YugN is an uncharacterized protein from Bacillus subtilis. The site bound here spans helices, strands and adjoining loops, mixing hydrophobic patches with charged side chains.

Target sequence: MIPIPSAIDGQSFLLQELEQVMKPLGYVINGGWEYDHGYFDYKIDDRDGYLFLRIPVNAVQGSLDERGAAVRIGTPFMLRQVFQADVDDHAEGGPFQSLFNQFSEPERRDAEIDPAFLDIGASLVKELEDVLLH

Starting antibody Fv: VH: QVQLVQSGAEVKKPGASVKVSCKGSGYIFKLRHIHWVRQAPGQRLEWIGEIQPFLGDAKYNQKFKGRVTLTVDISASTAYMELSSLRSEDTAVYYCARGGFPRFLDIWGQGTLVTVSS VL: DVVMTQSPLSLPVTPGEPASISCRSSQSLVDDLGYNLLNWYLQKPGQSPQLLIYGVSDRASGVPDRFSGSGSGTDFTLKISRVEAEDVGVYYCMQGVQLPFTFGQGTKVEIK

Modelled complex:
């Protein structure tokens, strides 16, 4: 994953206000909406796995599913998730490997992000700064 | 405000080509896909294809692949759709629309009527 | 291609009364992330389509709260709680899950 520094990092909002601004821009609420943290995700590309801009949010008070919840934005980051189902399809070429460990490849995921996508990610964060911070 | 402004109406003969332009303003053009959708008289909307302006990456409805080409000029904030080997069945209003993930089309151009007649 | 089927195709209504439009898909509209990618558009007479509802139930900017969407999987509904004269036009559902993206036939809503 590759962090994208932003002035929105550490800023607080009502969750409802964030949804009203970010969903029309194409973000979806994703991840486990557990008691105190979640994500707004923008899918940048899906040709070879999924490339996301992910905006973490943490509850300041209450839980994320409560009306009137206040949240603080964390550091935006880019993430590529690459599934290794092709490795499992080639079992005749070598020993099987546990699937749950194959999804933990942060170094390879970061190295596979084309610089053009980094520019898009930074521009998306700039767009959020403009609409959230004025 | 966000706008998409398209080129004017075209009258073409069968076998010709048409190139429709779509100029975006009021947003960062490279950040959103441009989709192309057409509507023949009395018919439903039909998706033609999409392009991501910065990547130049286009995806097409296979019905039109081989006859349609989507391009962009980022410096002019303009997308283009070129449709070749025109037939009378291609008579329609052609729209550009801004979209992204999830694939909802939030801003539409005014439409460009393309008439194909002998 | 995913086939989108709307019902009814013609819907005459009296102002102030509710209206309901059904959209059914030939395949599930749930994407890899679990979201239903079903959108609604209104095309008023002589105008371009405009986004009404996205993601099944989210209203686009400036869309009045008399419009609501519901459903999941393959069955979706658009409701207008009290129809107004400005609501006339053709309503389309659209799926955004699988290429090519496809629209329903349209539902023409008319006053009377």
């Amino acid at each position: 994953m590759i962090p994208i520094p932003s002035a929105i990092d550490g800023q607080s909002f009502l969750l409802q206000e964030l949804e009203q601004v970010m969903k029309p821009l194409g973000y979806v609420i994703n991840g486990g909406w557990e008691y105190d943290h979640g994500y707004f995700d923008y899918k940048i590309d899906d040709r070879d796995g999924y490339l996301f801009l992910r905006i973490p949010v943490n509850a300041v008070q209450g839980s994320l599913d409560e009306r009137g919840a206040a949240v603080r934005i964390g550091t935006p980051f880019m993430l590529r998730q690459v599934f290794q189902a092709d490795v499992d399809d080639h079992a005749e070429g070598g020993p099987f490997q546990s699937l749950f460990n194959q999804f933990s490849e942060p170094e390879r995921r970061d190295a596979e992000i084309d610089p053009a996508f980094l520019d898009i990610g930074a521009s998306l964060v700039k767009e959020l700064e403009d609409v959230l911070l004025h | 405000q966000v706008q998409l402004v398209q080129s004017g109406a075209e009258v073409k003969k069968p076998g010709a080509s048409v190139k429709v332009s779509c100029k975006g303003s009021g947003y960062i053009f490279k950040l959103r896909h441009i989709h192309w959708v057409r509507q023949a008289p009395g018919q439903r909307l039909e998706w033609i294809g999409e392009i991501q302006p910065f990547l130049g990456d286009a995806k097409y409805n296979q019905k039109f692949k081989g006859r349609v080409t989507l391009t962009v000029d980022i410096s002019a904030s303009t997308a283009y759709m070129e449709l070749s080997s025109l037939r009378s069945e291609d008579t329609a209003v052609y729209y550009c629309a801004r979209g992204g993930f999830p694939r909802f089309l939030d801003i539409w151009g005014q439409g460009t009527l393309v008439t194909v007649s002998s | 291609d995913v086939v989108m089927t709307q019902s009814p195709l013609s819907l005459p209504v009296t102002p102030g009364e509710p209206a309901s439009i059904s959209c059914r898909s030939s395949q599930s509209l749930v994407d890899d992330l679990g979201y239903n990618l079903l959108n609604w558009y209104l095309q008023k007479p002589g105008q371009s389509p405009q986004l009404l509802i996205y993601g099944v139930s989210d209203r686009a900017s400036g869309v009045p709260d008399r419009f609501s969407g519901s459903g999941s999987g393959t069955d979706f509904t658009l409701k207008i709680s009290r129809v107004e004269a400005e609501d006339v036009g053709v309503y389309y559902c659209m799926q955004g899950v699988q290429l090519p993206f496809t629209f329903g036939q349209g539902t023409k809503v008319e006053i009377k």

All structures and binding outcomes here come from computation, not experiment. Numbering runs sequentially along each chain. Antibody residues are marked heavy or light, and unmarked residues belong to YugN. Each variant is built on the current lead, initially the starting Fv.

## Heavy F104I and light D58N

In terms of predicted binding, heavy F104I with light D58N is a large step backward. In the current lead, heavy F104 in CDR-H3 rests against P24 and G26, while light D58 in CDR-L2 forms a salt bridge with K23. The variant has no reliable pose, and the two effects cannot be separated.

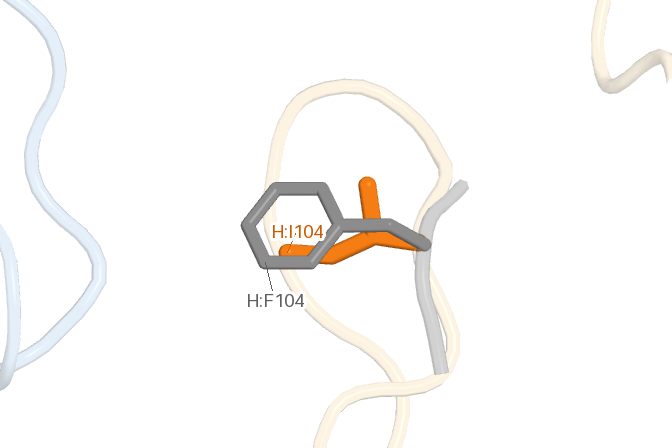
Heavy F104I, with the old binder overlaid on the new pose (old side chain gray, new orange); target residues, blue elsewhere, are too distant to draw. Here and below, any dashes link polar atoms that lie close in one sampled model; the text goes by what most predictions agree on, which may be fewer bonds.

## Heavy F54Y

With heavy F54Y, the antibody is expected to bind about as avidly as the current lead. This CDR-H2 ring still touches A116 and I120, and its new hydrogen bond to D119 brings no clear benefit. Phenylalanine stays.

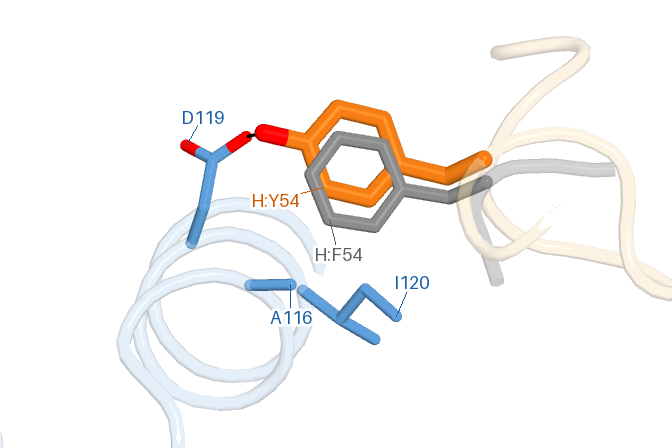
Heavy F54Y beside A116, D119 and I120.

## Heavy Q52R and heavy F101W

Given heavy Q52R and heavy F101W, predicted binding rises sharply. In CDR-H2, a glutamine with no steady contact becomes an arginine that pairs with D45 and lies against R47, despite their shared charge. In CDR-H3, the larger tryptophan keeps the contact with K43 and also reaches V28 and Y42. Either substitution could account for the gain, and both are carried forward.

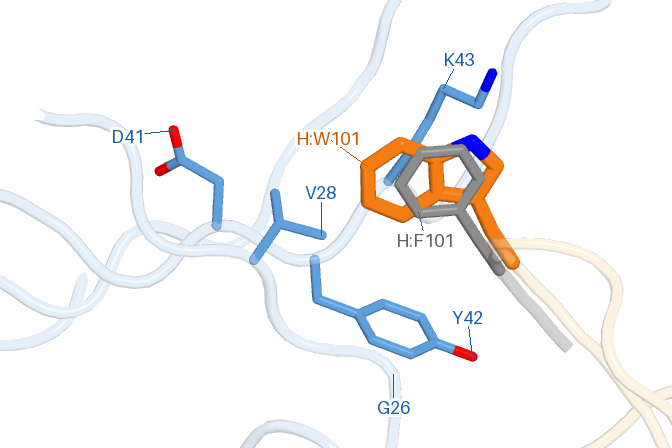
Heavy F101W among G26, V28, D41, Y42 and K43.

## Heavy K30F and heavy D57T

For modelled binding, heavy K30F with heavy D57T is a major setback. The pair removes two salt bridges, from heavy K30 in CDR-H1 to D119 and from heavy D57 in CDR-H2 to R47. Losing those charges is a plausible cause, though no dependable pose emerges.

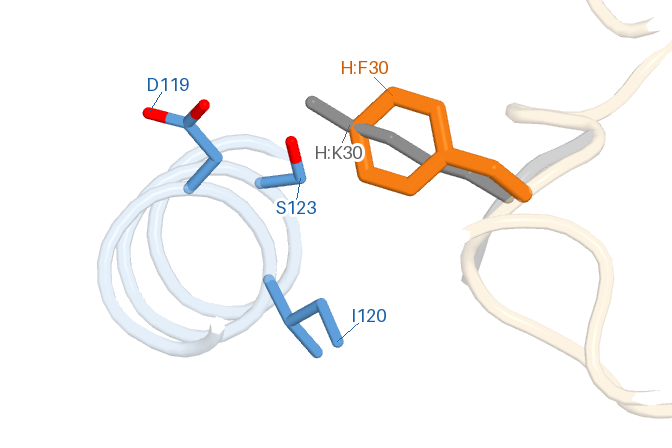
Heavy K30F with D119, I120 and S123.

## Light D58W

The antibody with light D58W is predicted to bind far less avidly than the current lead. Tryptophan trades the K23 salt bridge for contact with V28, while neighboring binder residues lose their hold on P24, G26 and V28. This suggests that a small acid suits the position better than a bulky ring.

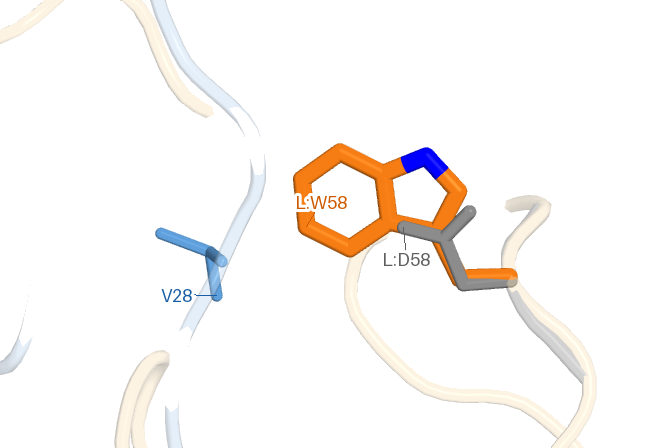
Light D58W near V28, with the old binder overlaid on the new pose.

## Heavy L31V

With heavy L31V in CDR-H1, computed binding stays level. The shorter valine keeps S123 and L124 but lets go of I120 and E127. Heavy I28 picks up K126 and E127, perhaps compensating. Leucine is retained.

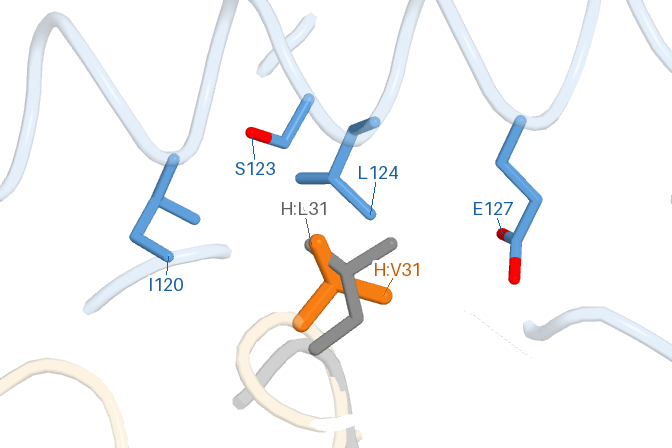
Heavy L31V alongside I120, S123, L124 and E127.

## Heavy G100P

In terms of predicted binding, heavy G100P improves on the current lead. Glycine only grazes Y42, whereas proline nestles against L25, G26 and Y42. Its ring probably fills spare room and may also stiffen CDR-H3. The substitution is kept.

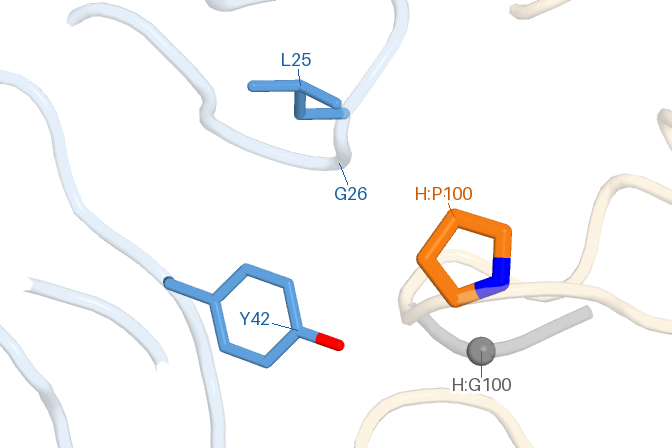
Heavy G100P with L25, G26 and Y42.

## Heavy L31V and heavy R52K

Carrying heavy L31V and heavy R52K, the antibody is expected to bind about as avidly as the current lead. Valine again gives up E127. Lysine stops leaning on R47 but preserves the D45 salt bridge, suggesting that either positive side chain can serve. Neither substitution is adopted.

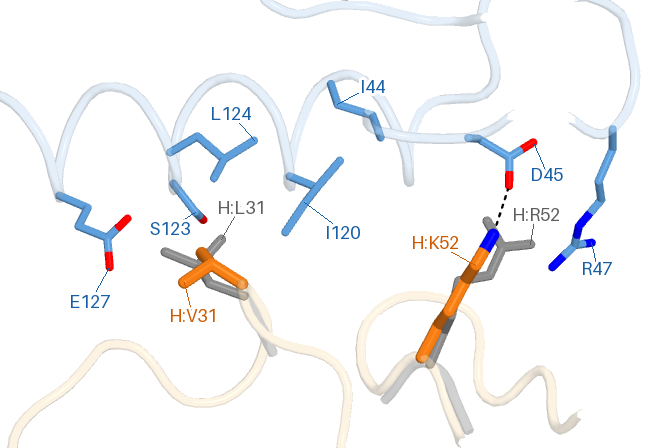
Heavy L31V and heavy R52K, with target residues including D45, R47, L124 and E127.

## Heavy K30R and light L33H

Predicted binding drops with heavy K30R and light L33H. Arginine reproduces lysine's contacts with D119, I120 and S123, and histidine in CDR-L1 touches Y50 and F52 just as leucine does. Heavy F104 loses P24, but the contacts offer no clear explanation.

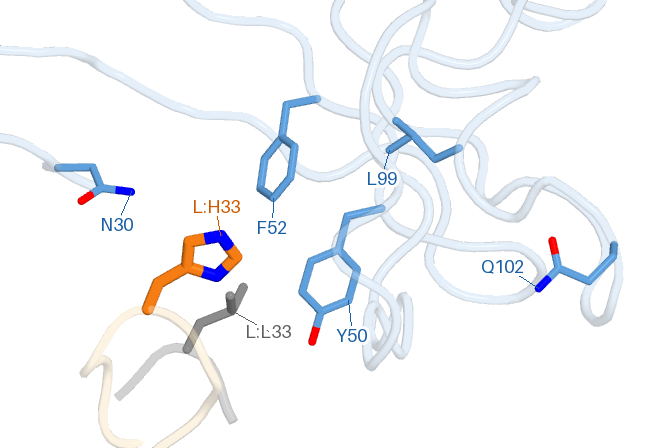
Light L33H among N30, Y50, F52, L99 and Q102.

## Heavy F54I

For computed binding, heavy F54I is a step backward. Isoleucine keeps I120 but exchanges F117 for D119, and heavy K30 loses its salt bridge. Since tyrosine is tolerated earlier, an aromatic ring seems to fit this helix better than a branched side chain.

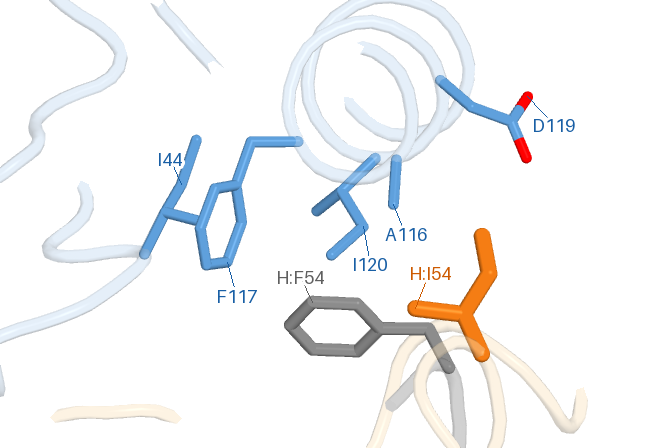
Heavy F54I with I44, A116, F117, D119 and I120.

## Heavy K30R and light D31H

The variant with heavy K30R and light D31H is predicted to bind less avidly than the current lead. Arginine again keeps lysine's contacts. In CDR-L1, where aspartate has no steady partner, histidine hydrogen-bonds to K43 and touches Y50. However, the pose shifts, parting heavy D57 from R47 and heavy W101 from V28, which may outweigh those additions. Heavy K30R is never tested alone, so its share is unclear.

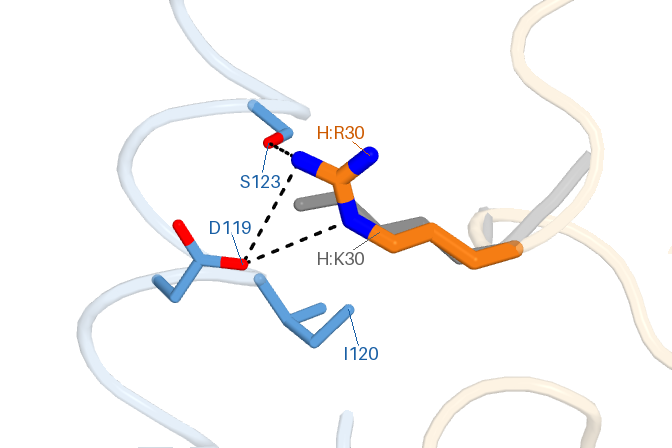
Heavy K30R beside D119, I120 and S123.

## Heavy P102L

Given heavy P102L in CDR-H3, modelled binding rises slightly. Proline just brushes G26, while leucine covers both G26 and V28, and heavy W101 gains a hydrogen bond to the G26 backbone. The extra hydrophobic contact probably helps, and leucine joins the current lead.

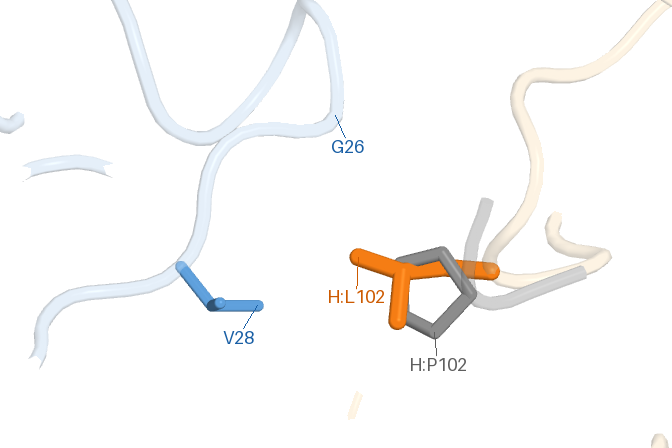
Heavy P102L next to G26 and V28.

## Heavy L55E and heavy W101S

In predicted binding, heavy L55E with heavy W101S is neither a gain nor a loss. Glutamate in CDR-H2 swaps leucine's F117 contact for a salt bridge with R47. Serine gives up G26 and V28 but makes backbone-mediated hydrogen bonds with Y42 and K43. Polar contacts may offset the lost packing, and the current lead stands.

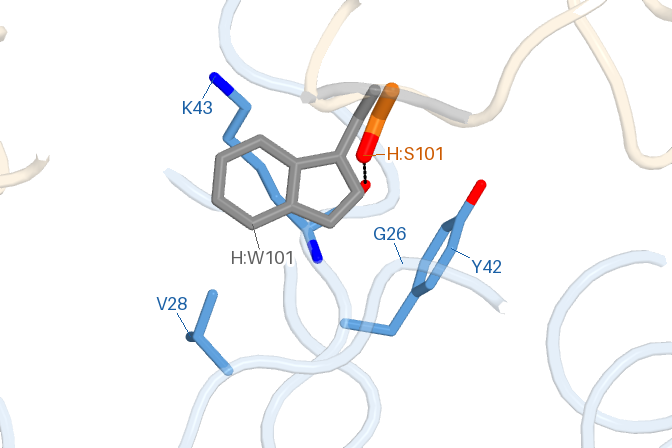
Heavy W101S with G26, V28, Y42 and K43.

## Heavy L55F

With heavy L55F, the antibody is expected to bind about as avidly as the current lead. The ring keeps F117 and adds D45 and R47, but heavy F54 loses F117, possibly cancelling any benefit. Leucine remains.

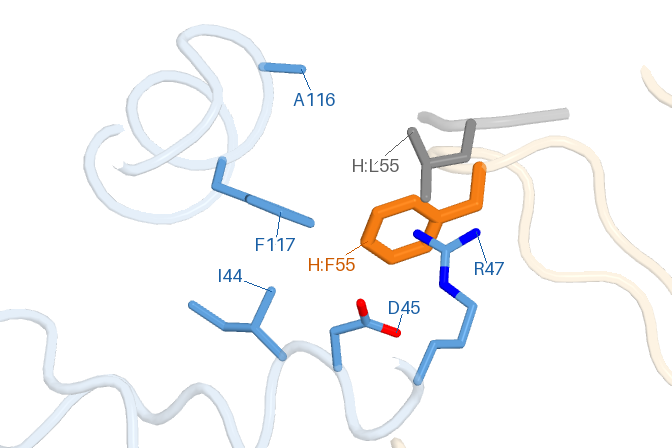
Heavy L55F among I44, D45, R47, A116 and F117.

## Light L33I

Computed binding holds level with light L33I. Isoleucine stays on Y50 and trades F52 for Q102, apparently an even exchange, and it is not carried forward.

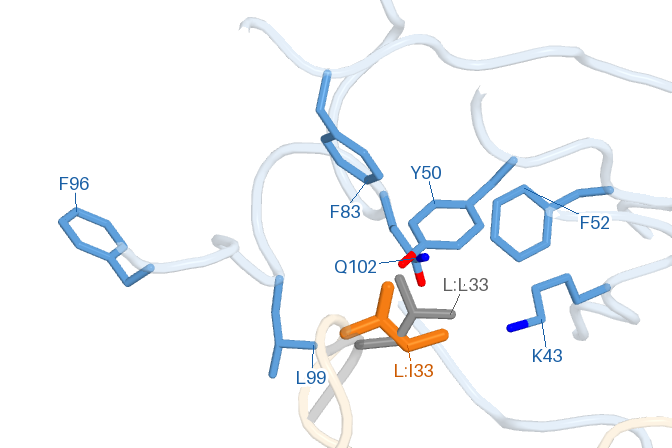
Light L33I with target residues including Y50, F52 and Q102.

## What YugN wants from a binder

The best design combines heavy Q52R, heavy G100P, heavy F101W and heavy P102L, and is predicted to bind far better than the starting Fv.

Final sequence: VH: QVQLVQSGAEVKKPGASVKVSCKGSGYIFKLRHIHWVRQAPGQRLEWIGEIRPFLGDAKYNQKFKGRVTLTVDISASTAYMELSSLRSEDTAVYYCARGPWLRFLDIWGQGTLVTVSS VL: DVVMTQSPLSLPVTPGEPASISCRSSQSLVDDLGYNLLNWYLQKPGQSPQLLIYGVSDRASGVPDRFSGSGSGTDFTLKISRVEAEDVGVYYCMQGVQLPFTFGQGTKVEIK

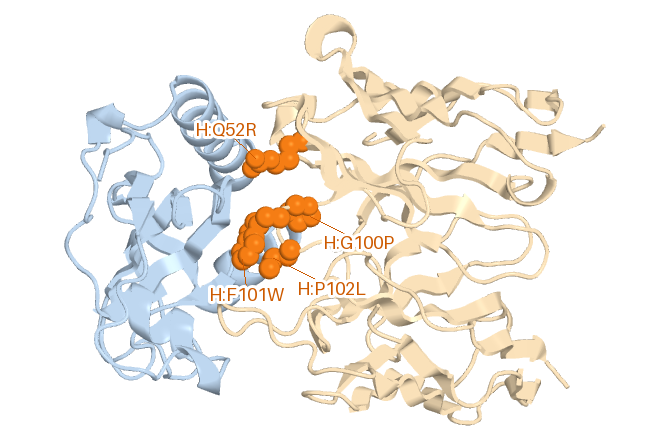
The final complex, with YugN pale blue, the antibody pale orange and side chains that differ from the start as orange spheres.

The predictions favor a CDR-H3 that covers G26, V28 and Y42, with proline at heavy 100 and, more modestly, leucine at heavy 102. Tryptophan fits heavy 101, although serine paired with heavy L55E does about as well. Along the helix from F117 to E127, they favor an aromatic at heavy 54 and accept leucine or valine at heavy 31. Heavy 55 is permissive, and light 33 takes leucine or isoleucine against Y50.

Complementary charges surround this packing: heavy K30 with D119, heavy R32 with E127, a positive side chain at heavy 52 with D45, heavy D57 with R47, and light D58 with K23. The predictions argue against isoleucine at heavy 54 and against pairing heavy K30R with histidine at light 31 or light 33. Above all, they favor keeping the salt bridges, since every large setback replaces at least one of those charged binder residues.